The target is a carrier domain-containing protein from Actinomycetes.

Target sequence: MNHDQAKAFVRQAVQRVVPDADFTGLDPGVSLRDTFELDSLDFLEFVEALAELSGTELTEDDYPVLDTWDGCAARLVAEASTSTQGRSG

Starting binder sequence: SAEVREAFRRLLQANPGSDPAEAEEAKEEVLEGLSPETARLFIRDAERLVERLERQRAEARSEEERRRLEALIEIAEGFLREARRRAQ

Computed backbone of the complex, before any changes:
Amino acid sequence: MNHDQAKAFVRQAVQRVVPDADFTGLDPGVSLRDTFELDSLDFLEFVEALAELSGTELTEDDYPVLDTWDGCAARLVAEASTSTQGRSG
Amino acid sequence: SAEVREAFRRLLQANPGSDPAEAEEAKEEVLEGLSPETARLFIRDAERLVERLERQRAEARSEEERRRLEALIEIAEGFLREARRRAQ
Repeated sequence: MNHDQAKAFVRQAVQRVVPDADFTGLDPGVSLRDTFELDSLDFLEFVEALAELSGTELTEDDYPVLDTWDGCAARLVAEASTSTQGRSG
Repeated sequence: SAEVREAFRRLLQANPGSDPAEAEEAKEEVLEGLSPETARLFIRDAERLVERLERQRAEARSEEERRRLEALIEIAEGFLREARRRAQ
């Protein structure tokens, strides 16, 4: 999984919770929770959707880094690399 | 977990018409599965819930509604106190 693919998964996951979410011109460094007005329940649904779409295992320990578009994408890319190494081990 | 999320949704939906016994059950269900990270996530919404219920109590149109809101506020405050303890 490359960074562009990860960013697409993040966008798709937000759109499952907020179907009209518009990412046009969005600074990838701003908070998704603030930008799209996600309450805690929306955030939990977002994380579940993100895990499902990307095939990435996300836990509660990941919540602090799952804040911005870029931050979420970076987490997915890091896990994909770890999973590949785990499989060959 | 989905169970904790569902229970918290029920707690956040507390309103002047809600049965306090059902809100208490929702609180207990959230607390049974509440991890420190999820507790930290829920604090801000629980604070907003308390503030909303307090405003609704100030606007209550009957003594029955006022008493119900007072019970709901106590439940929400109890949850908030425990969530803050677990988030530490």

All structures and outcomes here are computed predictions, and none has been confirmed by experiment.

## Variant 1: positions 11 and 38

Binder Thr38 hydrogen-bonds to target Glu60, while binder Leu11 has no steady target contact. What do Leu11→Arg and Thr38→Glu do?

Prediction: Computed binding goes down sharply, and the model cannot place the binder with confidence. A likely cause is that the new glutamate puts a negative charge beside target Glu60. The starting sequence remains the working design.

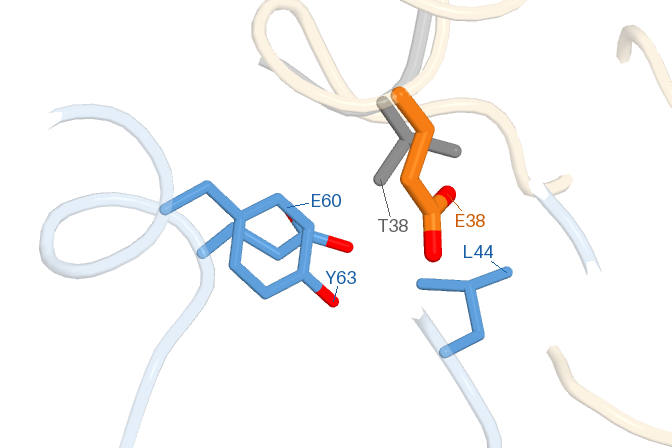
Thr38→Glu overlaid on the earlier pose, with the old side chain gray, the new one orange, and target Leu44, Glu60 and Tyr63 blue. In every panel, a dashed line is a polar contact in that particular model; some don't hold up in repeat predictions, and the text doesn't count them.

## Variant 2: positions 37, 41 and 42

On the binder's third helix, Glu37 rests against target Glu60, Leu41 against target Ser40, Phe43, Leu44 and Tyr63, and Phe42 against target Ser40 and Leu44. How do Glu37→His, Leu41→Gln and Phe42→Leu fare?

Prediction: The variant scores far below the working design, with no reliable placement. Polar glutamine probably suits this largely hydrophobic patch poorly, though the other mutations may contribute.

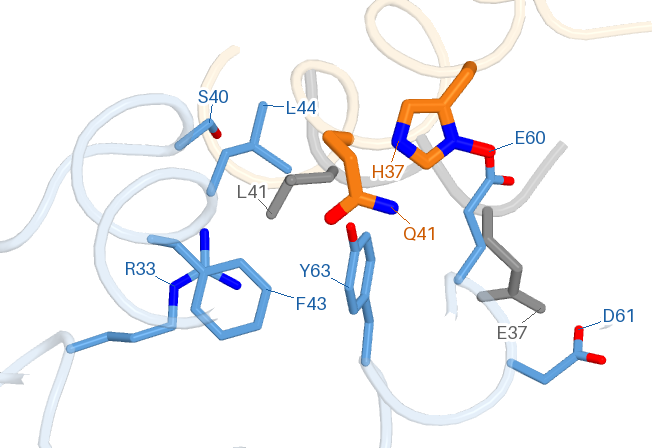
Leu41→Gln and Glu37→His near target Ser40, Phe43, Leu44, Glu60 and Tyr63.

## Variant 3: positions 13, 35 and 45

Binder Asp45 hydrogen-bonds to target Ser40 and lies near target Asp39. Binder Ser35, in a loop, hydrogen-bonds to target Glu60, and binder Gln13 has no steady contact. What follows from Gln13→Arg, Ser35→Gly and Asp45→Pro?

Prediction: Predicted binding is greatly improved, and this becomes the working design. Binder Arg13 makes no steady contact, while Gly35 and Pro45 only graze target Glu60 and Ser40, respectively. Backbone hydrogen bonds appear from binder Ala2, Thr38 and Leu41 to target Glu48, Glu60 and Ser40, in that order, although binder Phe42 leaves target Ser40. Ending the repulsion between the aspartates may outweigh the lost hydrogen bonds, but no single mutation can take the credit.

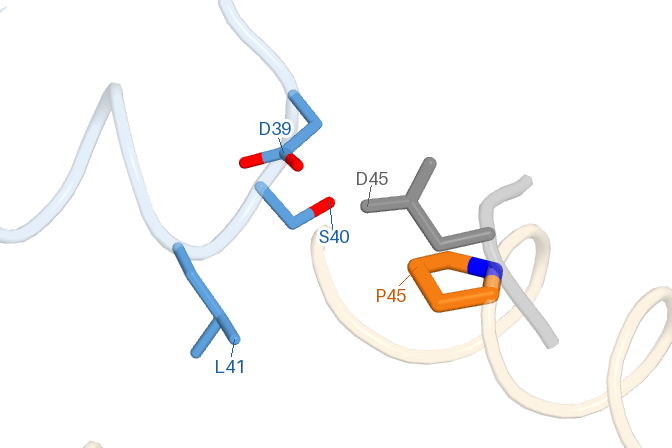
Asp45→Pro beside target Asp39, Ser40 and Leu41.

## Variant 4: positions 4 and 6

Val4 and Glu6, in the binder's first helix, make no lasting contact with the target. What is the effect of Val4→Leu and Glu6→Ala?

Prediction: The pair is expected to help, and both are carried forward. Neither new residue steadily touches the target, so contacts do not explain the gain.

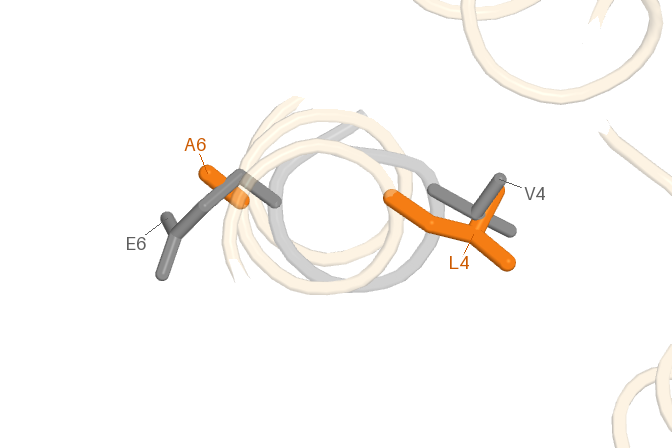
Val4→Leu and Glu6→Ala, with no target residue close enough to draw.

## Variant 5: positions 12, 35 and 41

Binder Leu12 brushes the target's Leu41, and binder Gly35 brushes target Glu60. The binder's own Leu41 now sits against target Ser40, Phe43 and Leu44. What happens with Leu12→Ile, Gly35→His and Leu41→Ser?

Prediction: This is a much poorer predicted binder, and its position on the target is uncertain. Serine is probably too small and polar to replace leucine's packing.

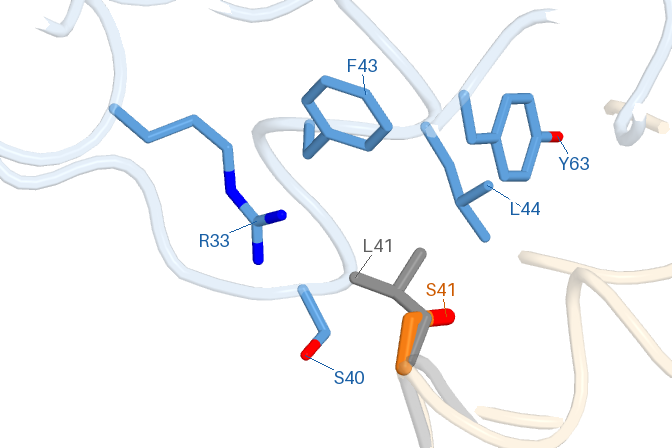
Leu41→Ser overlaid on the earlier pose, near target Ser40, Phe43, Leu44 and Tyr63.

## Variant 6: positions 8, 41 and 45

Binder Phe8 leans on target Leu41, binder Leu41 covers the target's Phe43 and Leu44 patch, and binder Pro45 grazes target Ser40. How do Phe8→Leu, Leu41→Tyr and Pro45→Glu compare?

Prediction: Predicted binding is greatly reduced, and no dependable complex emerges. Tyrosine may be too bulky for leucine's place, and glutamate could restore the repulsion with target Asp39.

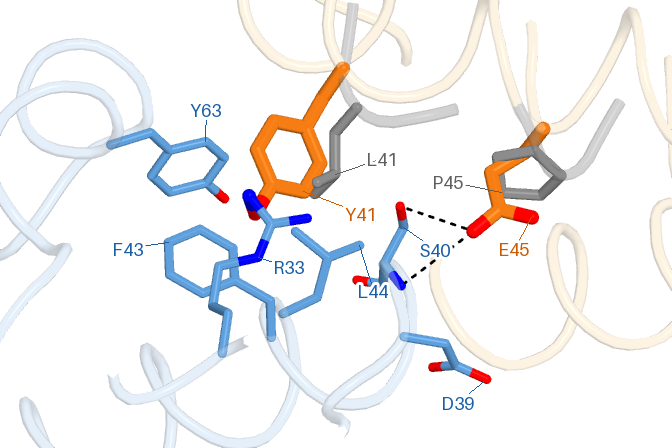
Leu41→Tyr and Pro45→Glu near target Asp39, Ser40, Phe43 and Leu44.

## Variant 7: positions 41 and 45

Binder Leu41 and Pro45 both meet target Ser40, and the leucine also reaches target Phe43 and Leu44. What comes of Leu41→Lys with Pro45→Glu?

Prediction: The pair is expected to hurt badly, leaving the binding mode unresolved. Lysine would bring a charge to a hydrophobic patch, and glutamate an acid near target Asp39. Either could explain the loss.

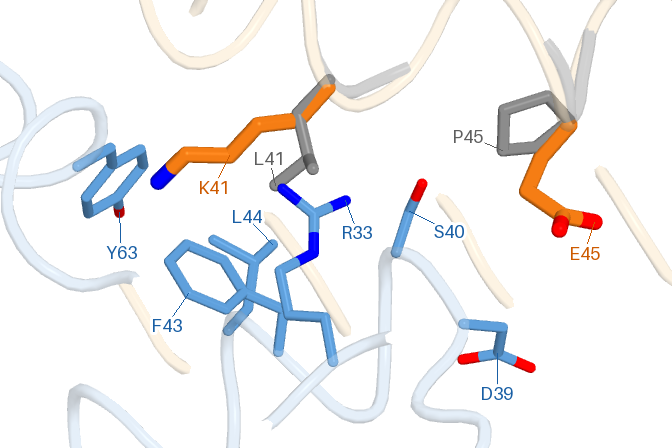
Leu41→Lys and Pro45→Glu overlaid on the earlier pose, near target Asp39, Ser40, Phe43 and Leu44.

## Variant 8: positions 9, 41 and 45

Binder Arg9 lies against target Leu41, while binder Leu41 and Pro45 sit around target Ser40. Where do Arg9→Ile, Leu41→Trp and Pro45→Ser lead?

Prediction: Computed binding goes down steeply, without a trustworthy arrangement of the chains. Tryptophan is hydrophobic, but its large, rigid rings may not fit where leucine does. The other mutations may share the blame.

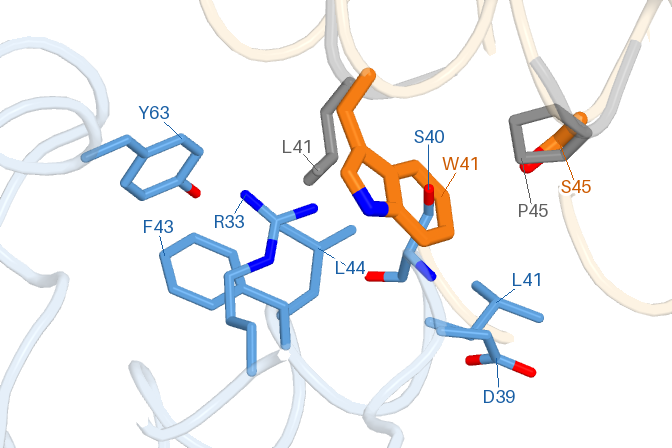
Leu41→Trp and Pro45→Ser overlaid on the earlier pose, near target Asp39, Ser40, Phe43 and Leu44.

## Variant 9: positions 2, 41 and 42

Binder Ala2 makes a backbone hydrogen bond with target Glu48, and binder Leu41 and Phe42 both press on target Leu44. What do Ala2→Met, Leu41→Gly and Phe42→Gln change?

Prediction: The variant scores far below the working design and cannot be placed reliably. It plausibly strips away much of the hydrophobic contact, and glycine also tends to weaken helices.

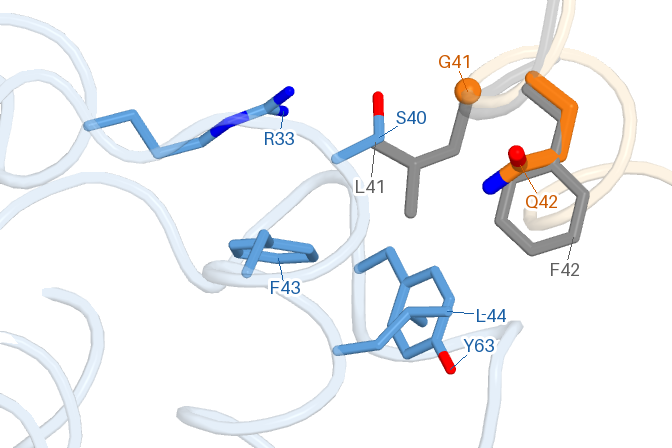
Leu41→Gly and Phe42→Gln overlaid on the earlier pose, near target Ser40, Phe43, Leu44 and Tyr63.

## Variant 10: positions 42 and 45

Binder Phe42 contacts target Leu44, and binder Pro45 lightly touches target Ser40. How does the interface respond to Phe42→Tyr and Pro45→Tyr?

Prediction: Predicted binding is much reduced, and the modelled complex is uncertain. Burying a hydroxyl at position 42 could be costly, or a large ring at position 45 could crowd target Ser40.

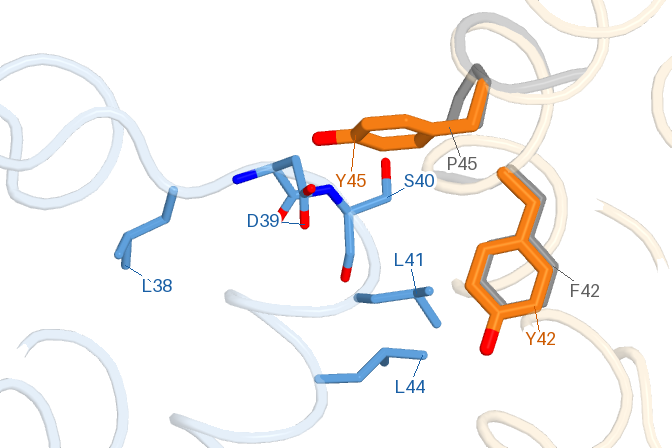
Pro45→Tyr and Phe42→Tyr overlaid on the earlier pose, near target Asp39, Ser40, Leu41 and Leu44.

## Variant 11: positions 37, 38 and 41

Binder Glu37 rests on target Glu60 and Pro64, binder Thr38 hydrogen-bonds to that glutamate, and binder Leu41 occupies the hydrophobic patch. What about Glu37→Asn, Thr38→Asn and Leu41→Thr?

Prediction: Together they are expected to hurt severely, and no clear placement is found. The shorter side chains at 37 and 41 may give up packing, while asparagine may not reproduce threonine's hydrogen bonding.

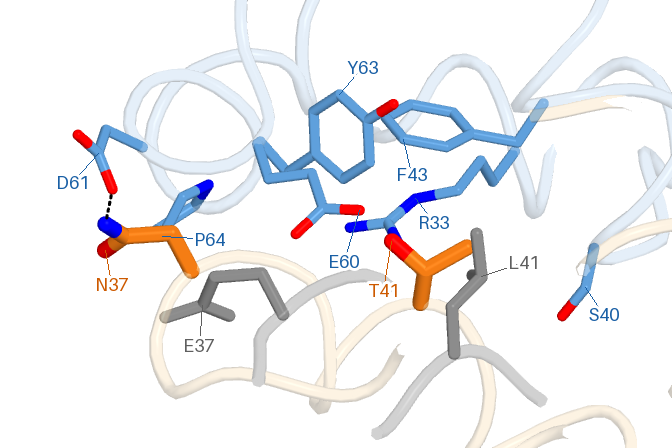
Leu41→Thr and Glu37→Asn near target Ser40, Phe43, Glu60, Tyr63 and Pro64.

## Variant 12: position 41

Binder Leu41 touches target Ser40, Phe43 and Leu44, with a backbone hydrogen bond to the serine. What does Leu41→Val do alone?

Prediction: Computed binding goes down sharply. Valine keeps the hydrogen bond and the contacts with target Ser40 and Phe43, but no longer reaches target Leu44. This isolated mutation suggests that being hydrophobic is not enough here: leucine's length and shape seem to matter too.

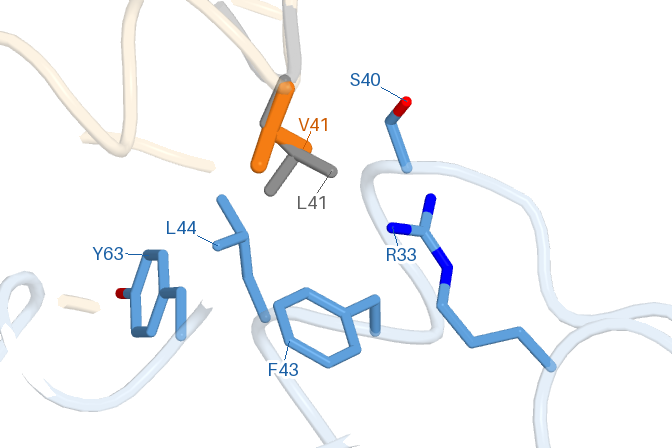
Leu41→Val near target Ser40, Phe43, Leu44 and Tyr63.

## Variant 13: positions 38, 41 and 45

Binder Thr38 hydrogen-bonds to target Glu60, binder Leu41 meets the hydrophobic patch, and binder Pro45 skims target Ser40. How do Thr38→Glu, Leu41→His and Pro45→Ser fare?

Prediction: The result is a far poorer predicted binder with no settled position. As in variant 1, the new glutamate may repel target Glu60, and polar histidine is probably a poor substitute for leucine.

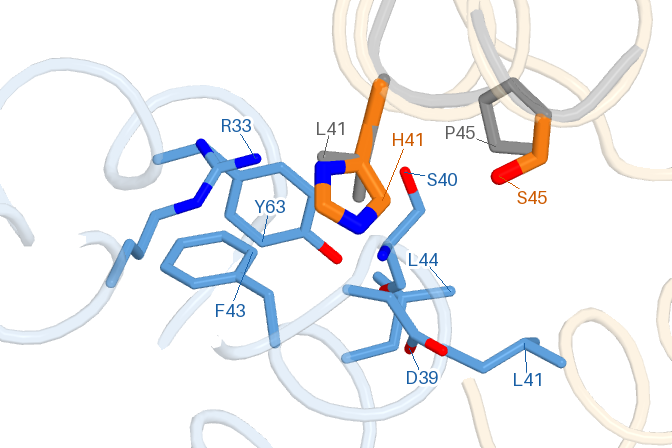
Leu41→His and Pro45→Ser overlaid on the earlier pose, near target Asp39, Ser40, Phe43 and Leu44.

## Variant 14: positions 2 and 5

Binder Arg5 lies along target Leu41, Leu44 and Glu45 and forms a salt bridge with target Glu48, which also hydrogen-bonds with binder Ala2. What follows from Ala2→Gln and Arg5→Tyr?

Prediction: Predicted binding is greatly reduced, and the model is unsure where the binder sits. Tyrosine has no positive charge, so losing the salt bridge is a likely cause.

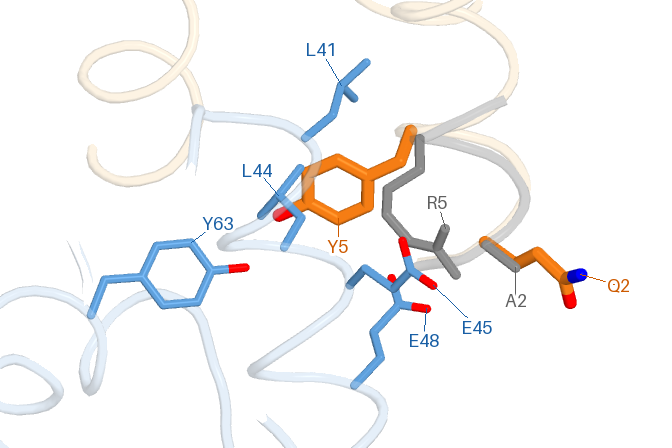
Arg5→Tyr and Ala2→Gln overlaid on the earlier pose, near target Leu41, Leu44, Glu45 and Glu48.

## Variant 15: positions 5, 12 and 35

Binder Arg5 pairs with target Glu48, while binder Leu12 and Gly35 just reach target Leu41 and Glu60, respectively. What happens with Arg5→Ser, Leu12→Glu and Gly35→Asp?

Prediction: The variant scores far below the working design, without a convincing complex. Removing a positive charge and adding negative ones probably works against this acidic target surface.

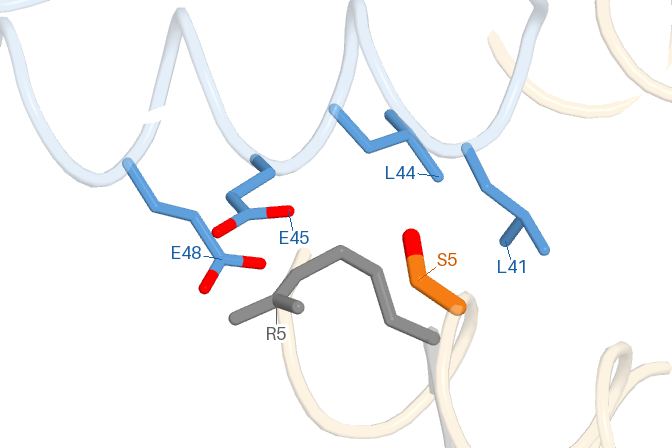
Arg5→Ser overlaid on the earlier pose, near target Leu41, Leu44, Glu45 and Glu48.

## Variant 16: position 56

Gln56, further along the binder's third helix, has no steady target contact. What does Gln56→Met do?

Prediction: Predicted binding is essentially unchanged, and the mutation is not kept. Methionine makes no steady contact either, which may be why it matters little.

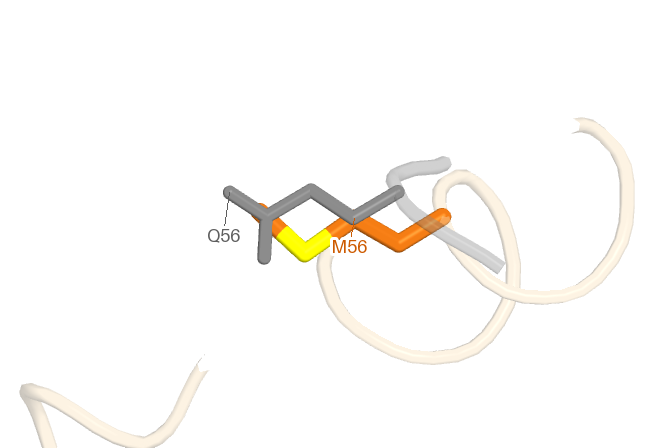
Gln56→Met, with no target residue close enough to draw.

## Variant 17: position 83

Ala83, in the binder's fourth helix, also lacks a steady target contact. What does Ala83→Leu do?

Prediction: Computed binding goes up, and the mutation joins the working design. Leu83 itself stays off the target. Elsewhere, binder Phe8 gains contact with target Leu44, and binder Phe42 with target Ser40 and Leu41, while binder Arg5 loses contact with target Leu41. The larger side chain may adjust how the binder's helices pack, but that link is only an inference.

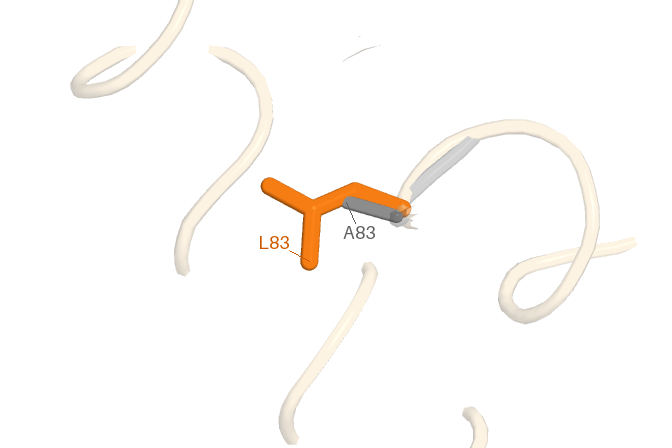
Ala83→Leu, with no target residue close enough to draw.

## Variant 18: positions 9 and 38

Binder Arg9 rests on target Leu41, and binder Thr38 makes both backbone and side-chain hydrogen bonds with target Glu60. How do Arg9→Glu and Thr38→Ile compare?

Prediction: The pair is expected to hurt greatly. Binder Glu9 still touches target Leu41. Binder Ile38 keeps the backbone bond and lies against target Glu60 and Tyr63, and binder Gly35 gains a backbone bond to that glutamate. These added contacts apparently cannot offset the loss of threonine's hydroxyl, the charge reversal near an acidic target, or both.

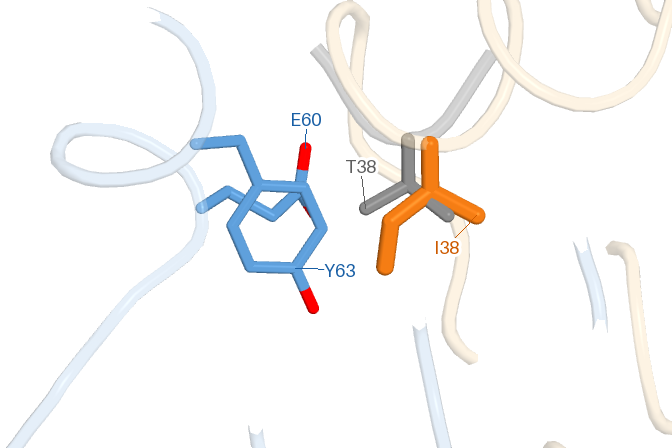
Thr38→Ile beside target Glu60 and Tyr63.

## What the predictions favor

The best design is variant 17, a far better predicted binder than the start, with a confidently modelled interface. It carries Val4→Leu, Glu6→Ala, Gln13→Arg, Ser35→Gly, Asp45→Pro and Ala83→Leu.

Final binder sequence: SAELRAAFRRLLRANPGSDPAEAEEAKEEVLEGLGPETARLFIRPAERLVERLERQRAEARSEEERRRLEALIEIAEGFLRELRRRAQ

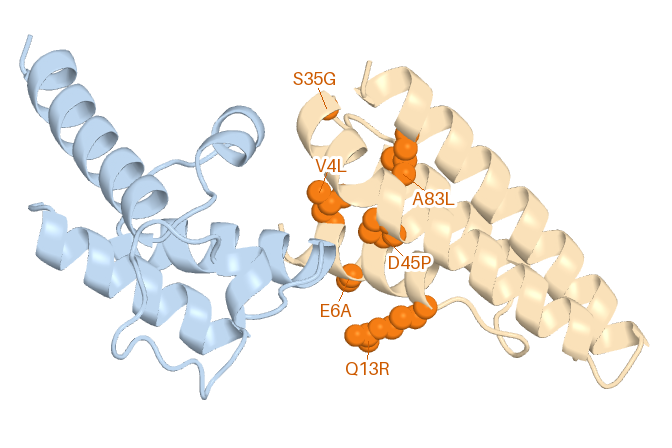
The whole final complex, with the target pale blue, the binder pale orange, and side chains that differ from the start as orange spheres.

The predictions favor a closely fitted hydrophobic center. Binder position 41 suits leucine, which in the final design meets target Ser40, Phe43, Leu44 and Tyr63. Every variant replacing it scores far lower, although only valine is tested alone. Binder Phe8 and Phe42 add aromatic packing on target Leu41 and Leu44, and binder Arg9 and Leu12 also cover target Leu41.

Around that center, the favored residues complement the target's acids: a positive arginine at binder position 5 for target Glu48, and a hydrogen-bonding threonine at 38 for target Glu60. Binder Glu37 packs against target Glu60 and Pro64, so an acid is tolerated there. At binder position 45, near target Asp39, the best designs have compact, uncharged proline. These preferences are less certain because they rest on combined mutations.

Positions without target contacts can also improve predicted binding, as leucine at binder position 83 shows. The predictions argue against resizing the central leucine, making the hydrophobic contacts polar, giving up the salt bridge, and adding negative charge near target Asp39 or Glu60.